Scientist: A phenylalanine on a helix sits at the heart of this site. The target is a polymerase beta nucleotidyltransferase domain-containing protein from Campylobacterota, and the binder is a nanobody, numbered sequentially rather than by an antibody scheme.

Target: MINKNIIIQELKNIKPLYEKEGIILVGLFGSYAQDKQHQFSDIDIAYKMDYKKFSQKYKDGFSKLLRIDAIKNELTDRFKTRVDLVPDENKKLFDRLLYV

Starting nanobody: QWQLVESGGGLVQAGGSLRLSCTASGRVENFAGTGWYRQTAGNEREWVAFILASGIIGYADSVKGRFTISRDNAKNTVYLQMNSLKPEDTAVYYCARARYVPSDPSFDFYWGQGTPVTVSS

The predicted pose of the binder on its target:
Amino acid sequence: MINKNIIIQELKNIKPLYEKEGIILVGLFGSYAQDKQHQFSDIDIAYKMDYKKFSQKYKDGFSKLLRIDAIKNELTDRFKTRVDLVPDENKKLFDRLLYV
Amino acid sequence: QWQLVESGGGLVQAGGSLRLSCTASGRVENFAGTGWYRQTAGNEREWVAFILASGIIGYADSVKGRFTISRDNAKNTVYLQMNSLKPEDTAVYYCARARYVPSDPSFDFYWGQGTPVTVSS
């Protein structure tokens, strides 16, 4: 059964891969971070965008959001659990953030 | 592969409205989303609006509040409702559909033929 410790370790392992394209995984929040998850809970992950680096390949809003959505799907496949990616700009929503 | 057909373009007076349609035939795995672009002579195509497979929608600043993107999955059609049209909206409008390539972070884009829109002052 997947838990916050497993999620955090895996995020740390893959963090450098996404940073190369300009997506910085920041941490885990939500029910998994608080050990309150149930079978239908999403894994909530905060991220930051290095706008200059990410824009090198993804020039417009459509292509950028397409790539973010693809990353969400890649993480969902990795964890076998639905992942939600949330920009770190809205820190008020991060009740407890476990940093990666 | 997708074949994409745009329709709904034409001549309209400033302040008027048009509804563009983009209908796809065929099947492609890994569908990622549909976007609308527009192009004037001598310039690069500019993105206008998109709707992702997940339902996430976005608009270029120049069209926010005036244009609305929507879809009808049963008809495999994406619509662009264009209200409060301005002469600056005059362009050839293109539908683009994207698929992701699982082992490569790039996208394949498929384009329609374009539908001309002219907004007269």

How do they meet?

Colleague: The target's Phe62 lies against the binder's framework Tyr37, CDR2 residues Phe50 and Leu52, and CDR3 residue Phe109. Every structure and binding outcome here is predicted from a model, not measured.

Scientist: What does methionine in place of Leu52 do?

Colleague: It is predicted to be beneficial, and this variant becomes the parent, the design to build on. Methionine touches the same target residues as leucine: Phe62, Leu65, Leu66 and Asp69. Binder Pro105 loses its backbone hydrogen bond to target Tyr58. The contacts don't explain the gain, though a flexible chain may fit this surface better.

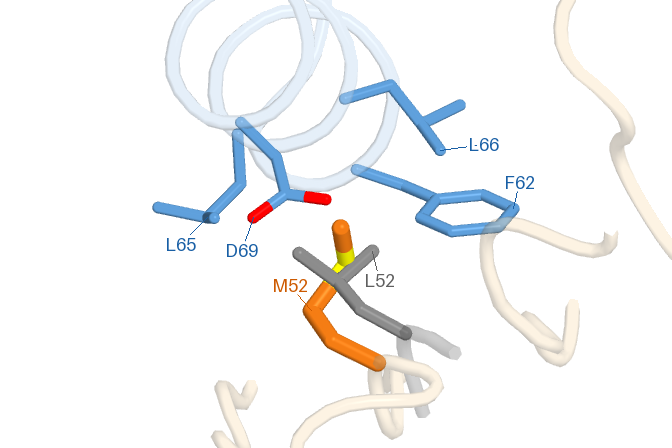
Methionine (orange) in place of Leu52 (gray), with target Phe62, Leu65, Leu66 and Asp69 in blue. These views use one predicted model apiece and draw its polar contacts as dashes; the text counts only contacts that most of the models share.

Scientist: What about phenylalanine in place of both Gly35 and Ala96, with methionine in place of Phe50?

Colleague: The combination is predicted to be strongly deleterious, and no reliable complex emerges. In the parent, Phe50 covers target Gly61, Phe62 and Leu65, while Gly35 and Ala96 just graze that Phe62. Added rings may overcrowd it, but the replacements can't be judged separately.

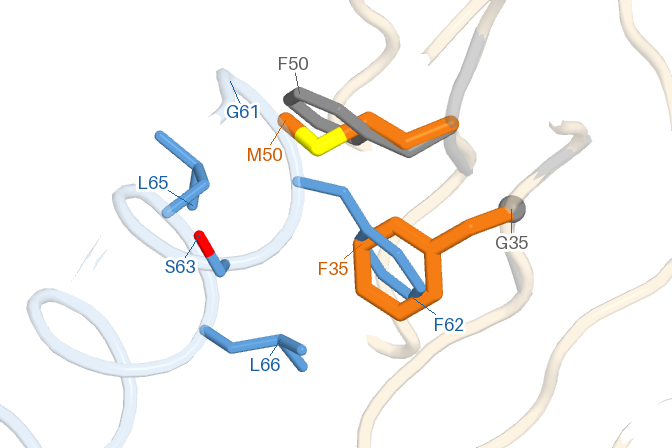
Methionine in place of Phe50 and phenylalanine in place of Gly35, overlaid on the parent's pose near target Gly61, Phe62 and Leu65.

Scientist: And methionine in place of Gly33, in CDR1?

Colleague: The prediction is strongly deleterious, with no convincing binding mode. Glycine lightly touches target Phe62 and Leu66, probably leaving too little room for a long side chain.

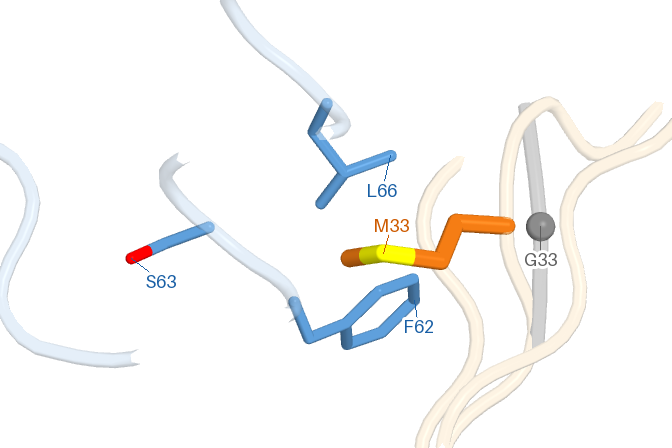
Methionine in place of Gly33, overlaid on the parent's pose beside target Phe62, Ser63 and Leu66.

Scientist: How does alanine in place of Pro105, in CDR3, fare?

Colleague: It is predicted to be neutral, so the parent stays. Proline only brushes target Tyr58 and Arg67, and alanine makes no lasting contact. Binder Tyr100 loses a hydrogen bond to target Asp69, and binder Phe107 leaves target Arg67, apparently at little cost.

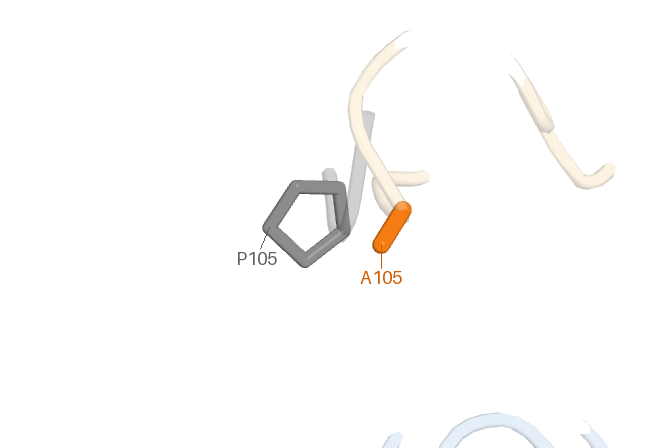
Alanine in place of Pro105, with the parent overlaid on the variant's pose.

Scientist: Asparagine in place of Gly58, in CDR2?

Colleague: That is predicted to be deleterious. Neither residue consistently touches the target, so the contacts offer no explanation.

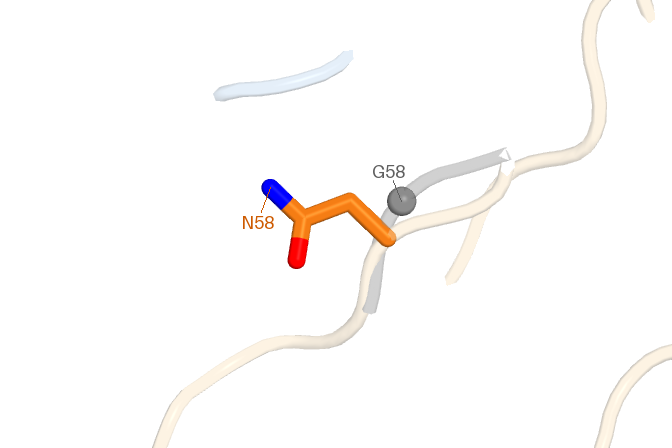
Asparagine in place of Gly58, with no target residue close enough to show.

Scientist: Suppose we have threonine in place of Val28, leucine in place of Met52 and tyrosine in place of Phe109?

Colleague: Together they are predicted to be deleterious. Position 28 stays off the interface, 52 loses target Leu65, and 109 loses target Leu66. Binder Tyr100's hydrogen bond also goes. A new salt bridge from binder Asp104 to target Lys57 and the restored Pro105 hydrogen bond apparently don't make up for these losses.

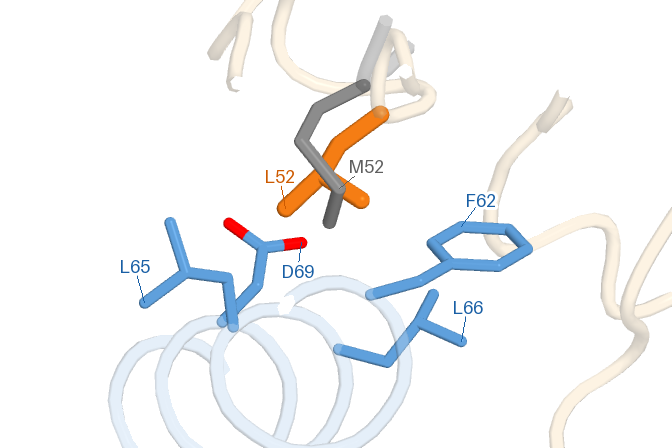
Leucine in place of Met52, beside target Phe62, Leu65, Leu66 and Asp69.

Scientist: What happens with glutamate in place of Phe107, in CDR3?

Colleague: A deleterious effect is predicted. The ring rests on target Leu66, Arg67 and Ala70, whereas glutamate finds no stable partner, and binder Tyr100 loses its hydrogen bond. Despite the arginine, this patch seems to prefer a nonpolar side chain.

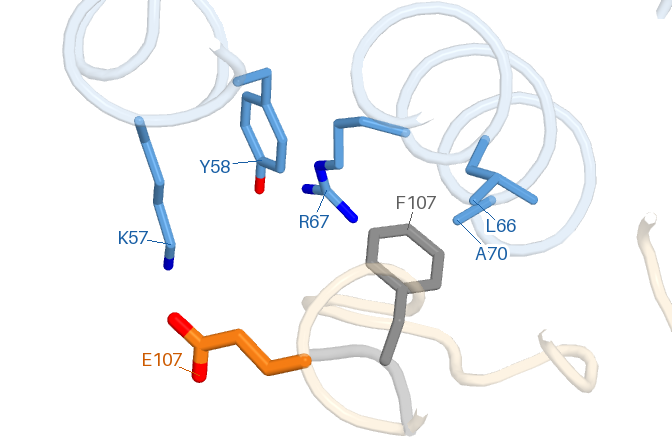
Glutamate in place of Phe107, near target Leu66, Arg67 and Ala70.

Scientist: And phenylalanine in place of Gly35, aspartate in place of Ala96 and leucine in place of Tyr100?

Colleague: This variant is predicted to be strongly deleterious and can't be placed reliably. It puts bulk and charge near target Phe62 and removes a tyrosine that contacts target Asp69 and Ala70. Any of these could be responsible.

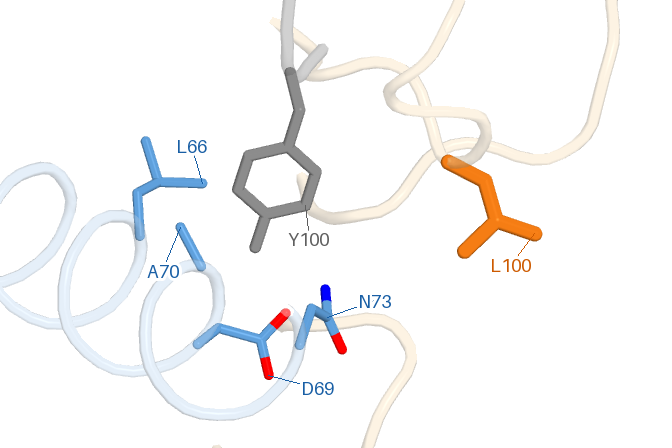
Leucine in place of Tyr100, overlaid on the parent's pose near target Leu66, Asp69, Ala70 and Asn73.

Scientist: What about valine in place of Phe50, asparagine in place of Gly58 and alanine in place of Pro105?

Colleague: The set is predicted to be beneficial and gives the new parent. Valine keeps target Phe62 but gives up Gly61 and Leu65. Binder Ile56 now settles against that leucine, and Asn58 grazes it. Binder Trp47 loses target Phe62, and Tyr100 loses its hydrogen bond and its contact with target Ala70. Since the other two replacements don't help singly, valine may let CDR2 repack, but it is never tested alone.

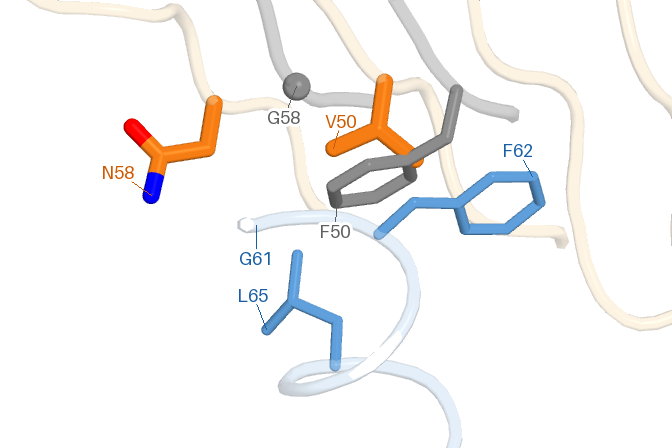
Valine in place of Phe50 and asparagine in place of Gly58, with target Gly61, Phe62 and Leu65.

Scientist: Tyrosine in place of Gly33, proline in place of Met52 and arginine in place of Tyr100?

Colleague: They are predicted to be strongly deleterious, leaving no credible complex. Tyrosine may crowd target Phe62, and proline may distort CDR2 while sacrificing methionine's hydrophobic contacts. Tyr100 only skims target Asn73 in this parent, but the blame can't be apportioned.

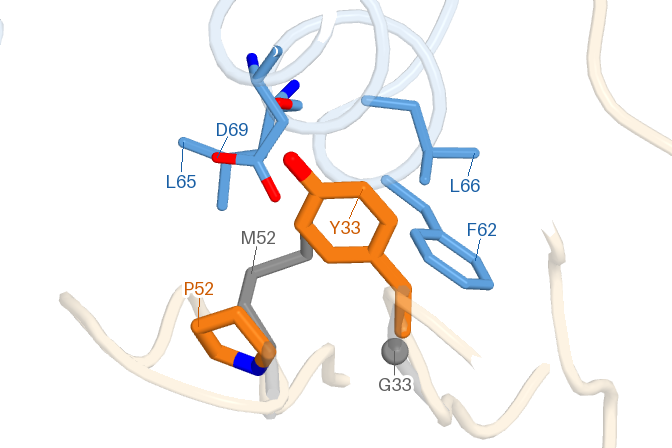
Proline in place of Met52 and tyrosine in place of Gly33, overlaid on the parent's pose by target Phe62, Leu65 and Leu66.

Scientist: How about tyrosine in place of Ala96 alone?

Colleague: It is predicted to be strongly deleterious, with no dependable placement on the target. This alanine, at the base of CDR3, just reaches target Phe62, so a large ring probably takes space that phenylalanine needs.

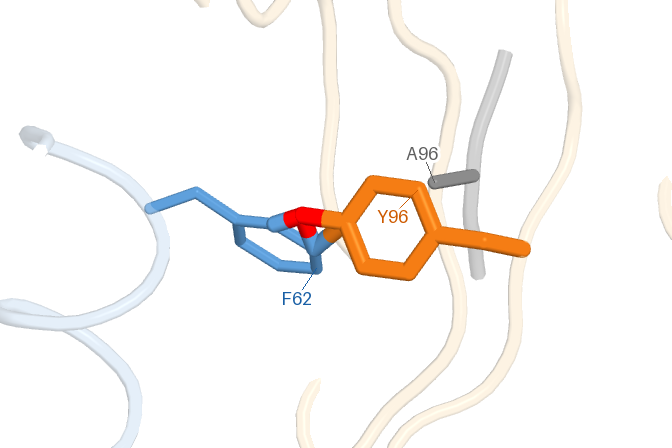
Tyrosine in place of Ala96, beside target Phe62.

Scientist: What does leucine in place of Phe107 do?

Colleague: This replacement is predicted to be beneficial and is carried forward. Phenylalanine touches target Leu66 and Ala70, while leucine keeps Leu66 and reaches Tyr58 and Ser63. Binder Trp47 regains target Phe62, and binder Tyr100 now lies against target Arg67 and hydrogen-bonds to it. A smaller nonpolar residue may let CDR3 seat better.

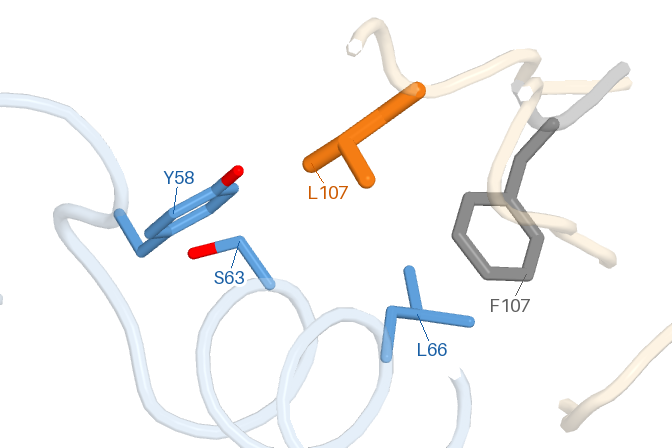
Leucine in place of Phe107, with the parent overlaid on the new pose near target Tyr58, Ser63 and Leu66.

Scientist: And serine in place of Tyr100?

Colleague: The predicted effect is strongly deleterious. Tyrosine's hydrogen bond and its packing against target Arg67 and Ala70 give way to glancing contacts with Asp69 and Asn73. Binder Ala105 also loses a backbone hydrogen bond to target Lys57. Serine keeps a hydroxyl but presumably lacks the ring's reach and surface.

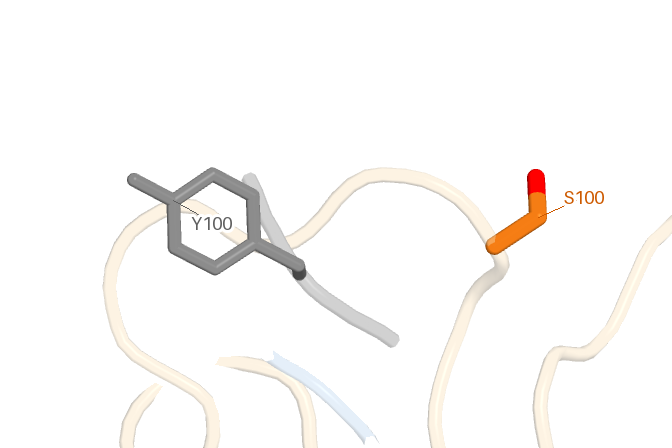
Serine in place of Tyr100, with the parent overlaid on the variant's pose.

Scientist: What of valine in place of Met52, tryptophan in place of Ala98 and tyrosine in place of Ala105?

Colleague: That variant is predicted to be strongly deleterious, without a trustworthy pose. Ala98 nestles against target Phe62 and Leu66, where tryptophan may not fit. Valine's shorter reach or a disturbed backbone bond at 105 could also contribute.

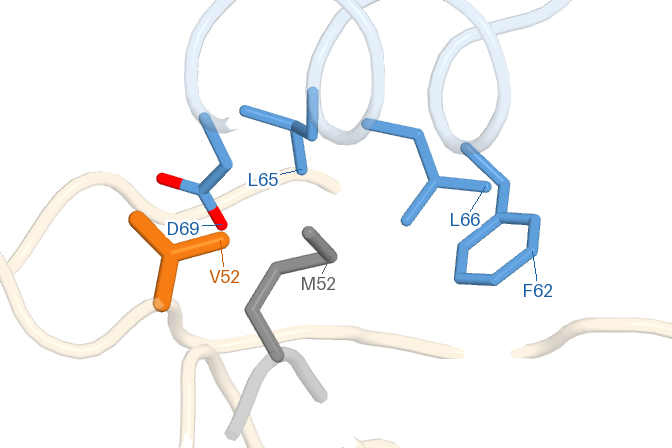
Valine in place of Met52, overlaid on the parent's pose by target Phe62, Leu65, Leu66 and Asp69.

Scientist: Phenylalanine in place of both Val50 and Leu107, with lysine in place of Arg99?

Colleague: These are predicted to be strongly deleterious together. Position 50 regains target Gly61 and Leu65, 107 trades target Tyr58 and Ser63 for Arg67, and 99 loses a faint touch on target Leu66. Binder Tyr100 gains a hydrogen bond to target Glu74 but stops packing against Arg67, and binder Ala98 leaves target Phe62. The larger rings may unseat their neighbors, though lysine's share is unknown.

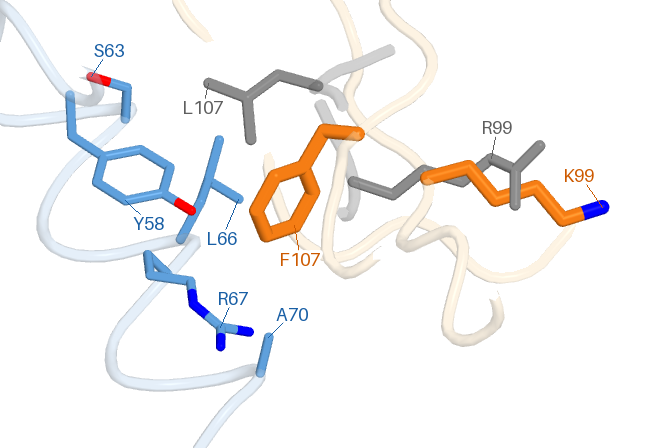
Phenylalanine in place of Leu107 and lysine in place of Arg99, near target Tyr58, Ser63, Leu66 and Arg67.

Scientist: And tyrosine in place of Phe109 by itself?

Colleague: It is predicted to be neutral, and the parent stands. The ring keeps target Phe62 and loses Leu66, a contact that seems dispensable at this position.

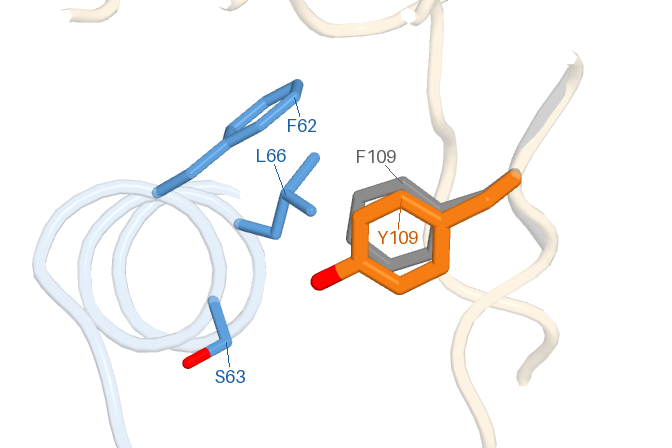
Tyrosine in place of Phe109, beside target Phe62, Ser63 and Leu66.

Scientist: Which design is best overall?

Colleague: The one carrying Val50, Met52, Asn58, Ala105 and Leu107. It is predicted to be far better than the start, with a confidently modeled interface.

Its sequence: QWQLVESGGGLVQAGGSLRLSCTASGRVENFAGTGWYRQTAGNEREWVAVIMASGIINYADSVKGRFTISRDNAKNTVYLQMNSLKPEDTAVYYCARARYVPSDASLDFYWGQGTPVTVSS

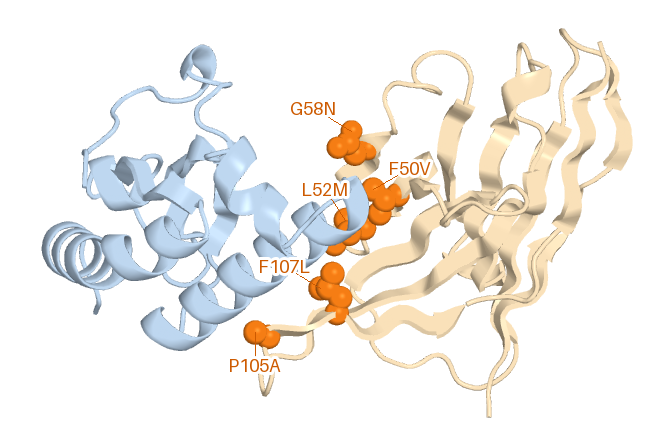
The final complex, with the target pale blue, the binder pale orange and the replaced side chains as orange spheres.

Scientist: So what does this target want from a binder?

Colleague: The predictions favor a hydrophobic cradle for target Phe62, Leu65 and Leu66, built from binder Tyr37, Trp47, Val50, Met52, Ile56, Ala98 and an aromatic ring at 109. They favor flexible methionine at 52, leucine at 107, and valine at 50 in company with Asn58 and Ala105. Binder Tyr37, Tyr100 and the Ala105 backbone add hydrogen bonds to target Asp60, Arg67 and Lys57, respectively. The predictions argue against glutamate at 107, shrinking Tyr100 to serine, and bulk at 33 or 96. Binder positions 35 and 98 probably need to stay small too, though that rests only on combined replacements.